Engineer: The target is a PAS domain S-box-containing protein from Catalinimonas alkaloidigena.

Target sequence: MHPARHPRVAGLFLRFMDFFPAFPHEYAQPAQPHPLLSWDVYAWQSARTHHLFRQEADVLRQWQERHQWQQKLPYSLLLQPGYALVLTDAALHICWVSRSFTTLTGYRSEEVIGQRPSLLQGPATDPTTRRYLRDRLQTGKSARATLLNYRKSGAPYWCRLRIMPLLTAEQQLTHFLAIEIEA

Starting minibinder: YDEYLRDDDGRTAEEWMNEVFENDPDDGDEYQPSERTKRLFAALAAAFAVSPELGRRLAASIPDYDDARDYAW

Analyst: All structures and binding effects here are computed, and only experiments could confirm them.

Engineer: The first step changes the binder's F to M at position 21, Y to F at 31, L to R at 44 and D to S at 70. What happens?

Analyst: F21, in helix 1, lies against the target's R162 and M164, and L44, in helix 2, against its A124. In the loops, Y31 meets target T128, T129 and Y132, while D70 grazes target R134. The modelled interaction gets much weaker, so the start remains the parent. M21 shifts to target S142, F31 keeps the tyrosine's contacts, R44 hydrogen-bonds to target Y150 and S70 has no stable partner. Losing the ring at 21 may matter, but no mutation is isolated.

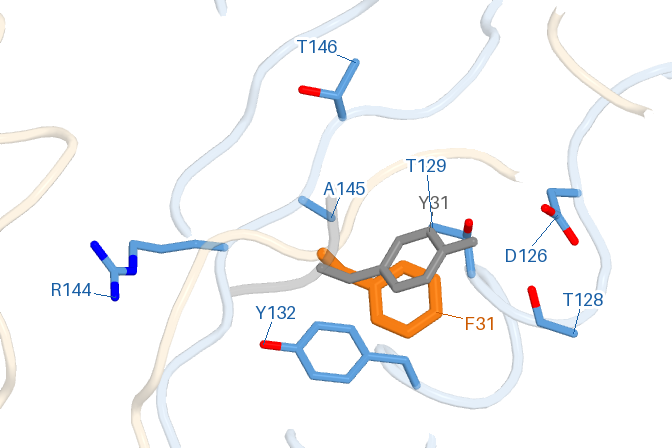
Y to F at position 31, with the old side chain gray, the new one orange and target residues, including T128, T129 and Y132, blue. Dashes in these pictures mark polar contacts in a single prediction; the text goes by what most predictions agree on, which may be fewer bonds.

Engineer: What about D to N at position 29, F to R at 41, D to K at 64 and D to Q at 66?

Analyst: F41, in helix 2, rests against target A124, D126 and P127. The loop backbones of D29 and D66 hydrogen-bond to target Y132 and R130 respectively, and D64 is peripheral. This design ranks lower. R41 moves to target L148 and W158, both hydrogen bonds disappear and K64 stays peripheral. Removing acids near an arginine-rich surface could contribute, as could losing the ring.

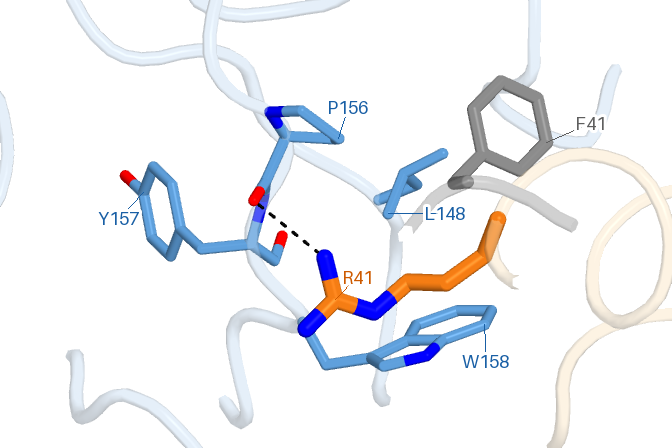
F to R at position 41 near target L148, P156 and W158, with the old binder overlaid on the new pose.

Engineer: And D to F at position 70 alone?

Analyst: That loop aspartate only brushes target R134. The modelled interface deteriorates. F70 finds no lasting contact, so the cost may come from leaving a hydrophobic ring exposed.

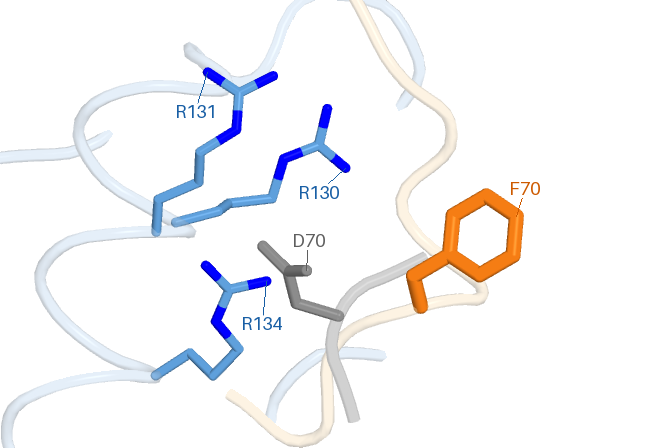
D to F at position 70, with target R130, R131 and R134.

Engineer: How does A to P at position 45 fare?

Analyst: A45 sits in helix 2 against target P156. The mutant underperforms in silico. That contact goes, and proline, which lacks a backbone hydrogen-bond donor, probably distorts the helix.

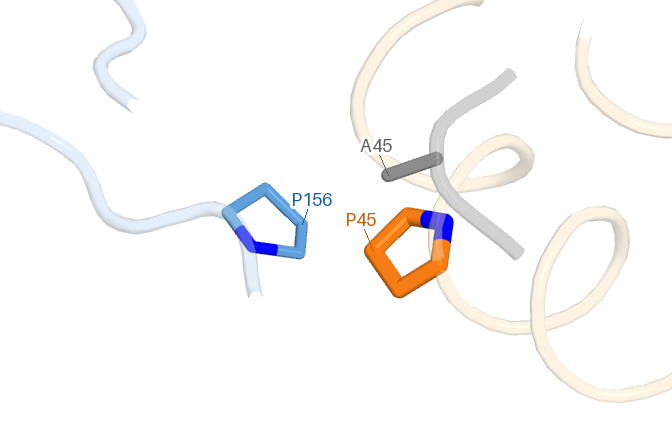
A to P at position 45 near target P156, with the old binder overlaid on the new pose.

Engineer: What does A to W at position 13 do?

Analyst: A13, in helix 1, touches target Y83. The modelled interaction gets weaker. Tryptophan still touches that tyrosine, but binder D7 loses target Y75, and binder D8 loses its hydrogen bonds to target S76. The bulk may displace the neighboring loop.

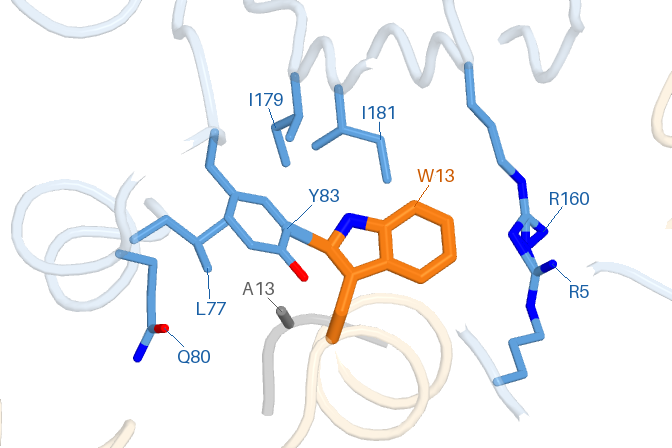
A to W at position 13, with target residues including L77, Q80 and Y83.

Engineer: And L to I at position 5?

Analyst: L5, in the opening loop, skims target S76. The modelled interface improves, making this the parent. I5 settles against that serine, and binder D7 gains a salt bridge to target R61. Branching closer to the backbone may help position the loop.

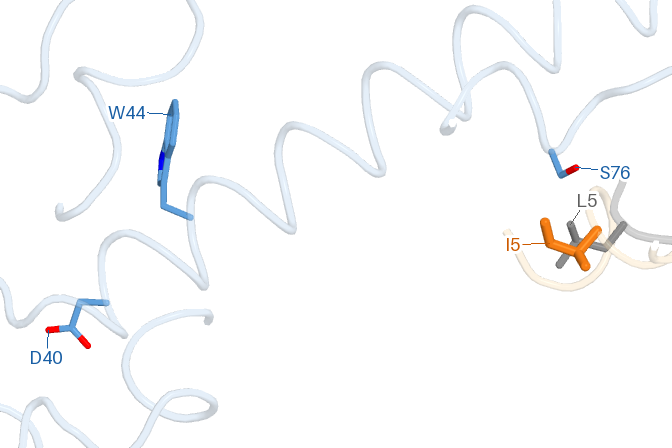
L to I at position 5, with target D40, W44 and S76.

Engineer: What comes of Y to V at position 31?

Analyst: In this parent, Y31 hydrogen-bonds to target T128, lies against its T129, Y132 and A145, and pairs backbone to backbone with its R144 and T146. The ranking is about the same, and the parent stays. Valine loses target T128 but keeps the rest, suggesting that the ring is dispensable while the backbone pairing holds.

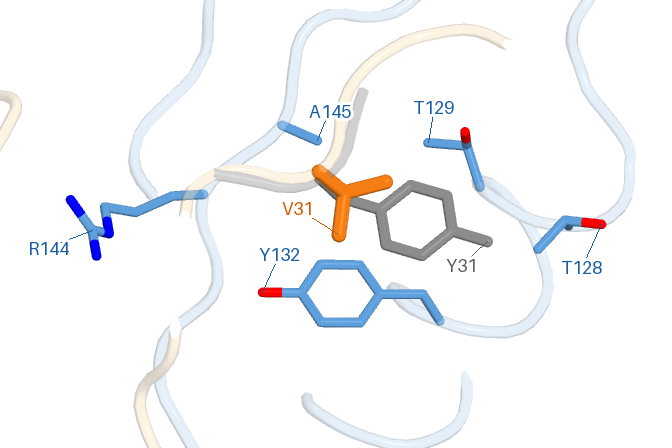
Y to V at position 31, with target T128, T129, Y132, R144 and A145.

Engineer: How about D to Q at position 70?

Analyst: D70 now has no persistent target partner. The prediction hardly moves, so the mutation is not kept. Q70 is equally unengaged. Compared with phenylalanine, this suggests that the position suits a polar residue without needing a charge.

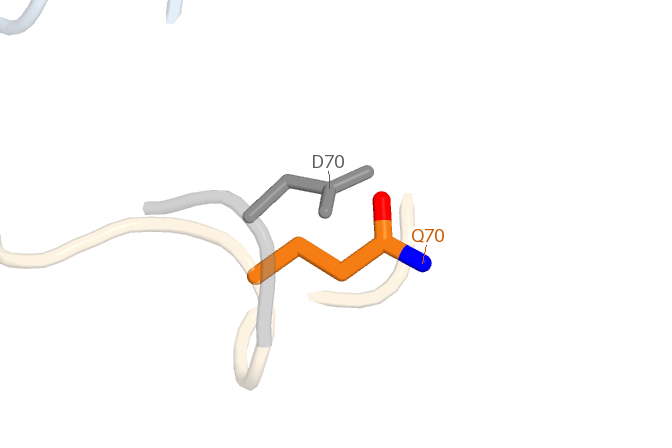
D to Q at position 70, with no target residue close enough to draw.

Engineer: The next step combines R to N at position 11, E to T at 22, K to R at 38 and L to H at 44. What follows?

Analyst: Loop residue R11 grazes target S76, and E22, in helix 1, grazes target R162. In helix 2, K38 meets target W158 and L44 target Y150. The combination ranks lower. N11, T22 and H44 gain hydrogen bonds to target S76, R144 and Y150 respectively, and R38 keeps the lysine's contact. Binder Y1, however, loses its packing against target H50, F53 and L79, which may outweigh those gains.

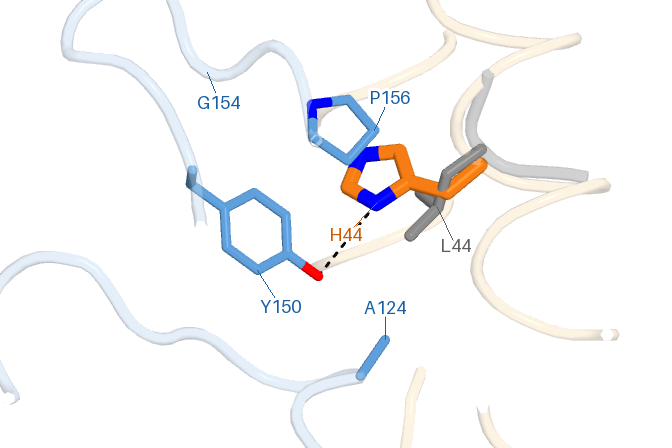
L to H at position 44, with target A124, Y150, G154 and P156.

Engineer: And A to G at position 72?

Analyst: A72, in the closing loop, nestles against target L92 and R116 and hydrogen-bonds to its S118. The design ranks about level with the parent, which stays. Glycine keeps a backbone bond but loses the packing. Binder D70 gains a salt bridge to target R116 and a hydrogen bond to its S118, perhaps compensating.

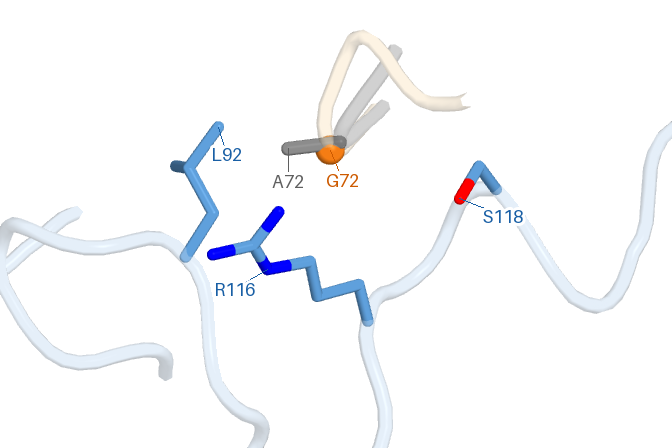
A to G at position 72, with target L92, R116 and S118.

Engineer: What about M to G at position 17, K to E at 38, L to Q at 40 and A to V at 68?

Analyst: M17 reaches from helix 1 to target Y83, R160, L161, R162 and I179. K38 and L40, in helix 2, meet target W158 and A124, and loop residue A68 brushes target S118 and R130. The modelled interface deteriorates. G17 makes only glancing contact, E38 and Q40 keep their partners, and V68 remains marginal. Glycine plausibly costs both packing and helix stability, though its effect is not separated from the others.

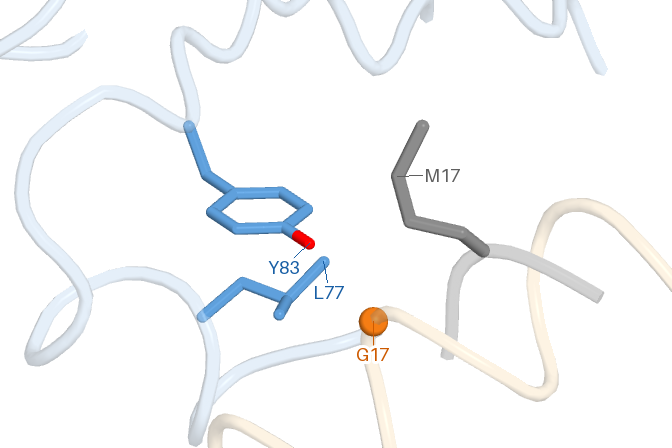
M to G at position 17 near target L77 and Y83, with the old binder overlaid on the new pose.

Engineer: Then E to D at position 3, Y to D at 4, F to Y at 21 and D to N at 27?

Analyst: In the opening loop, E3 skims target R61, while Y4 lies against target F53, A57, R61 and Y75 and hydrogen-bonds to its D58. F21 touches target R162, with which loop residue D27 forms a salt bridge. The variant underperforms in silico. The pose shifts, D3 and D4 are unengaged, and N27 loses the bridge. Y21 adds hydrogen bonds to the target backbone at A143 and I163, apparently too little to compensate.

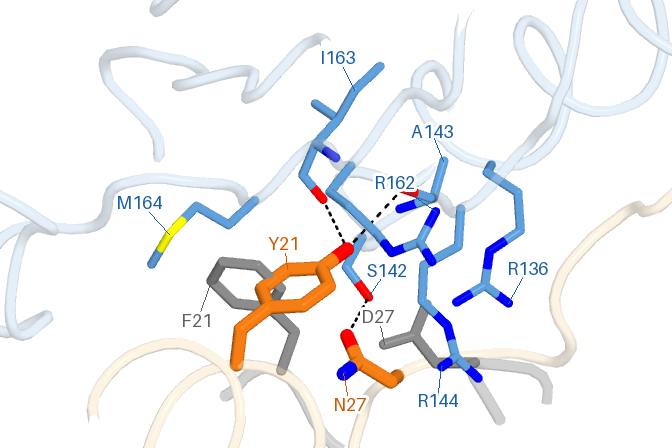
F to Y at position 21 and D to N at 27, with target residues including S142, A143, R162 and I163.

Engineer: How do D to Y at position 29, Y to F at 31, D to N at 66 and R to V at 69 fare?

Analyst: All sit in loops. Y31 hydrogen-bonds to target T128, D66 forms a salt bridge with target R130, and D29 and R69 are marginal. The modelled interaction gets weaker. That hydrogen bond and bridge disappear, while Y29 and V69 add little. Since valine at 31 gives up the same hydrogen bond without apparent cost, the lost bridge is a likelier, though unproven, cause.

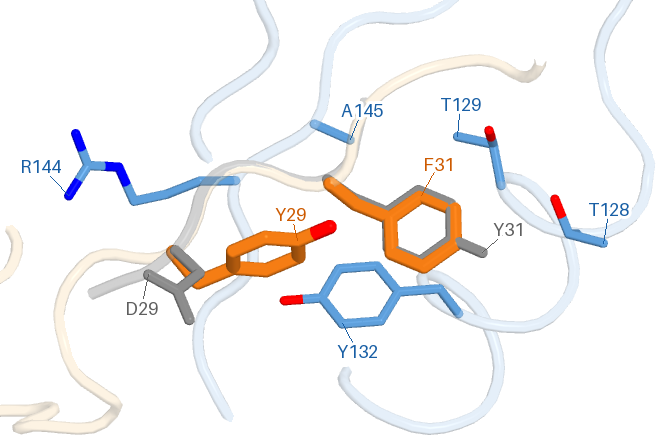
Y to F at position 31 and D to Y at 29, with target residues including T128, Y132 and R144.

Engineer: What about D to N at position 9, M to H at 17, Y to V at 31 and A to F at 68?

Analyst: Loop residue D9 touches target K72, M17 covers the patch around target Y83, Y31 lies by target T128 and Y132, and A68 grazes target S118 and R130. This design outperforms the parent in silico and replaces it. N9 adds a hydrogen bond to the backbone of target L73, H17 hydrogen-bonds to target Y83, V31 keeps the backbone pairing and F68 rests against target R130. Binder D7 also gains hydrogen bonds to target Y75 and S76, although binder Y4 loses some packing. Valine alone changes little, so the gain probably involves the other mutations.

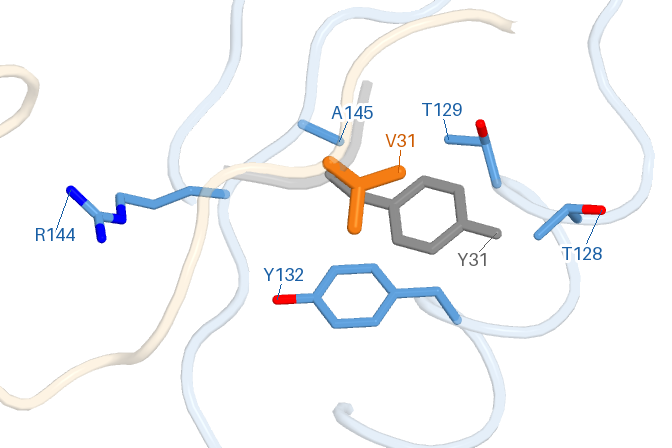
Y to V at position 31, beside target T128, T129, Y132, R144 and A145.

Engineer: And E to R at position 22, F to Y at 48, I to A at 62 and A to L at 72?

Analyst: E22 now forms a salt bridge with target R160, and F48, in helix 2, covers target G154, A155 and P156. Loop residue I62 meets target P123 and A124, and A72 meets target L92, R116 and S118. The modelled interface deteriorates sharply. R22 trades the bridge for a backbone hydrogen bond to target R144, A62 loses target A124, and L72 merely brushes target S118. Y48 keeps its packing and adds a hydrogen bond to target G154. Charge reversal, lost packing and crowding at 72 could each contribute.

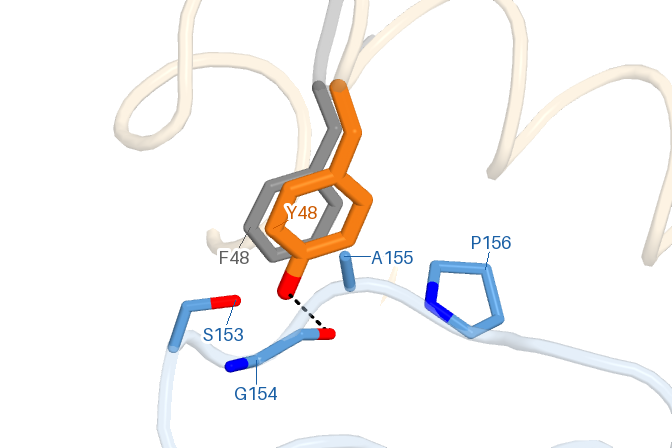
F to Y at position 48, with target S153, G154, A155 and P156.

Engineer: What does D to L at position 2 do?

Analyst: D2, in the opening loop, lightly touches target L79 and Q80. The ranking is essentially unchanged, and the parent stays. Leucine settles against target T49 and H50, and the contacts do not explain why this brings no gain.

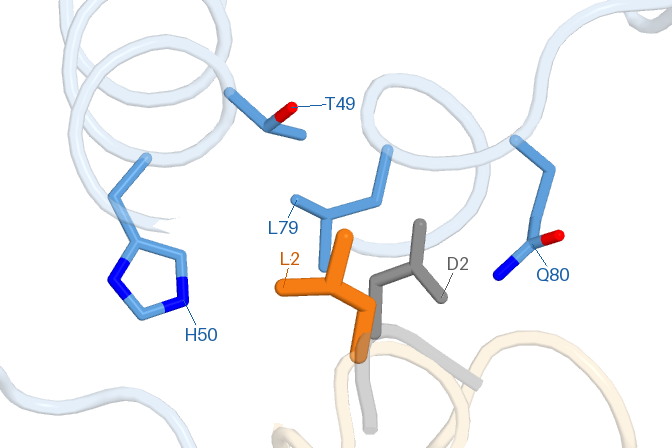
D to L at position 2, with target T49, H50, L79 and Q80.

Engineer: And D to E at position 29?

Analyst: This loop aspartate grazes target Y132 and R144. The modelled interaction holds about steady, so the parent is retained. Glutamate makes the same faint contacts with the same charge, which probably explains the tie.

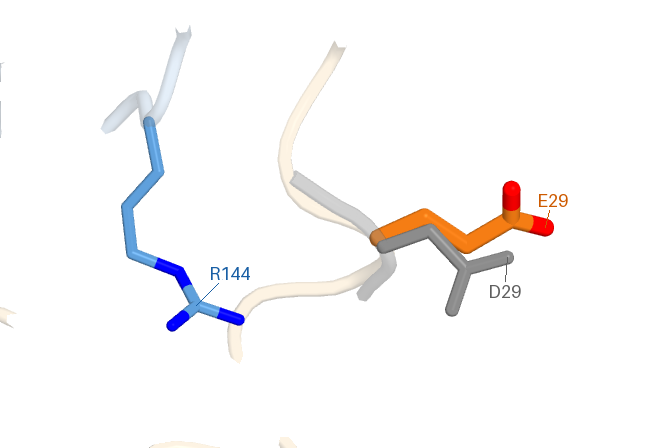
D to E at position 29, with target R144.

Engineer: Which design is best overall?

Analyst: The one carrying L to I at position 5, D to N at 9, M to H at 17, Y to V at 31 and A to F at 68. It ranks far higher than the start, and its interface is predicted with confidence.

Final sequence: YDEYIRDDNGRTAEEWHNEVFENDPDDGDEVQPSERTKRLFAALAAAFAVSPELGRRLAASIPDYDDFRDYAW

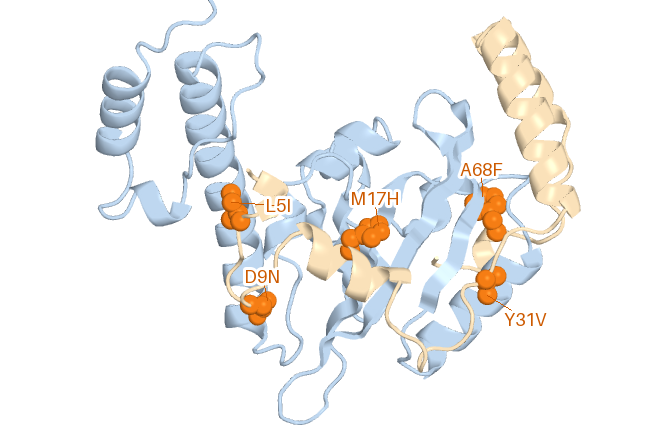
The whole final complex, with the target pale blue, the binder pale orange and side chains that differ from the start as orange spheres.

Engineer: What does this target want from a binder?

Analyst: The predictions favor hydrophobic contacts spread over several patches. Binder W16 and F21 cover target P74, L77, Y83 and I179, while binder F41, L44 and F48 line the surface around target L148, Y150, P156 and W158. Binder W73 sits among target L92, P117, L137 and I163, though neither tryptophan is tested by mutation.

They also favor acids facing the target's arginines, with binder E22, D24, D27 and E30 at target R144, R160 and R162, and binder D64 at target R130. Binder position 31 pairs through its backbone, and valine suffices there. Isoleucine at 5 is the only gain traced to a single mutation. Hydrogen-bonding side chains at 9 and 17 and an aromatic ring at 68 are favored as part of a group.

The predictions disfavor proline at binder position 45, tryptophan at 13 and phenylalanine at 70. Less certainly, because the mutations come in combinations, they argue against glycine at 17, a large residue at 72, losing the rings at 21 and 41, and removing acids that pair with the target's arginines.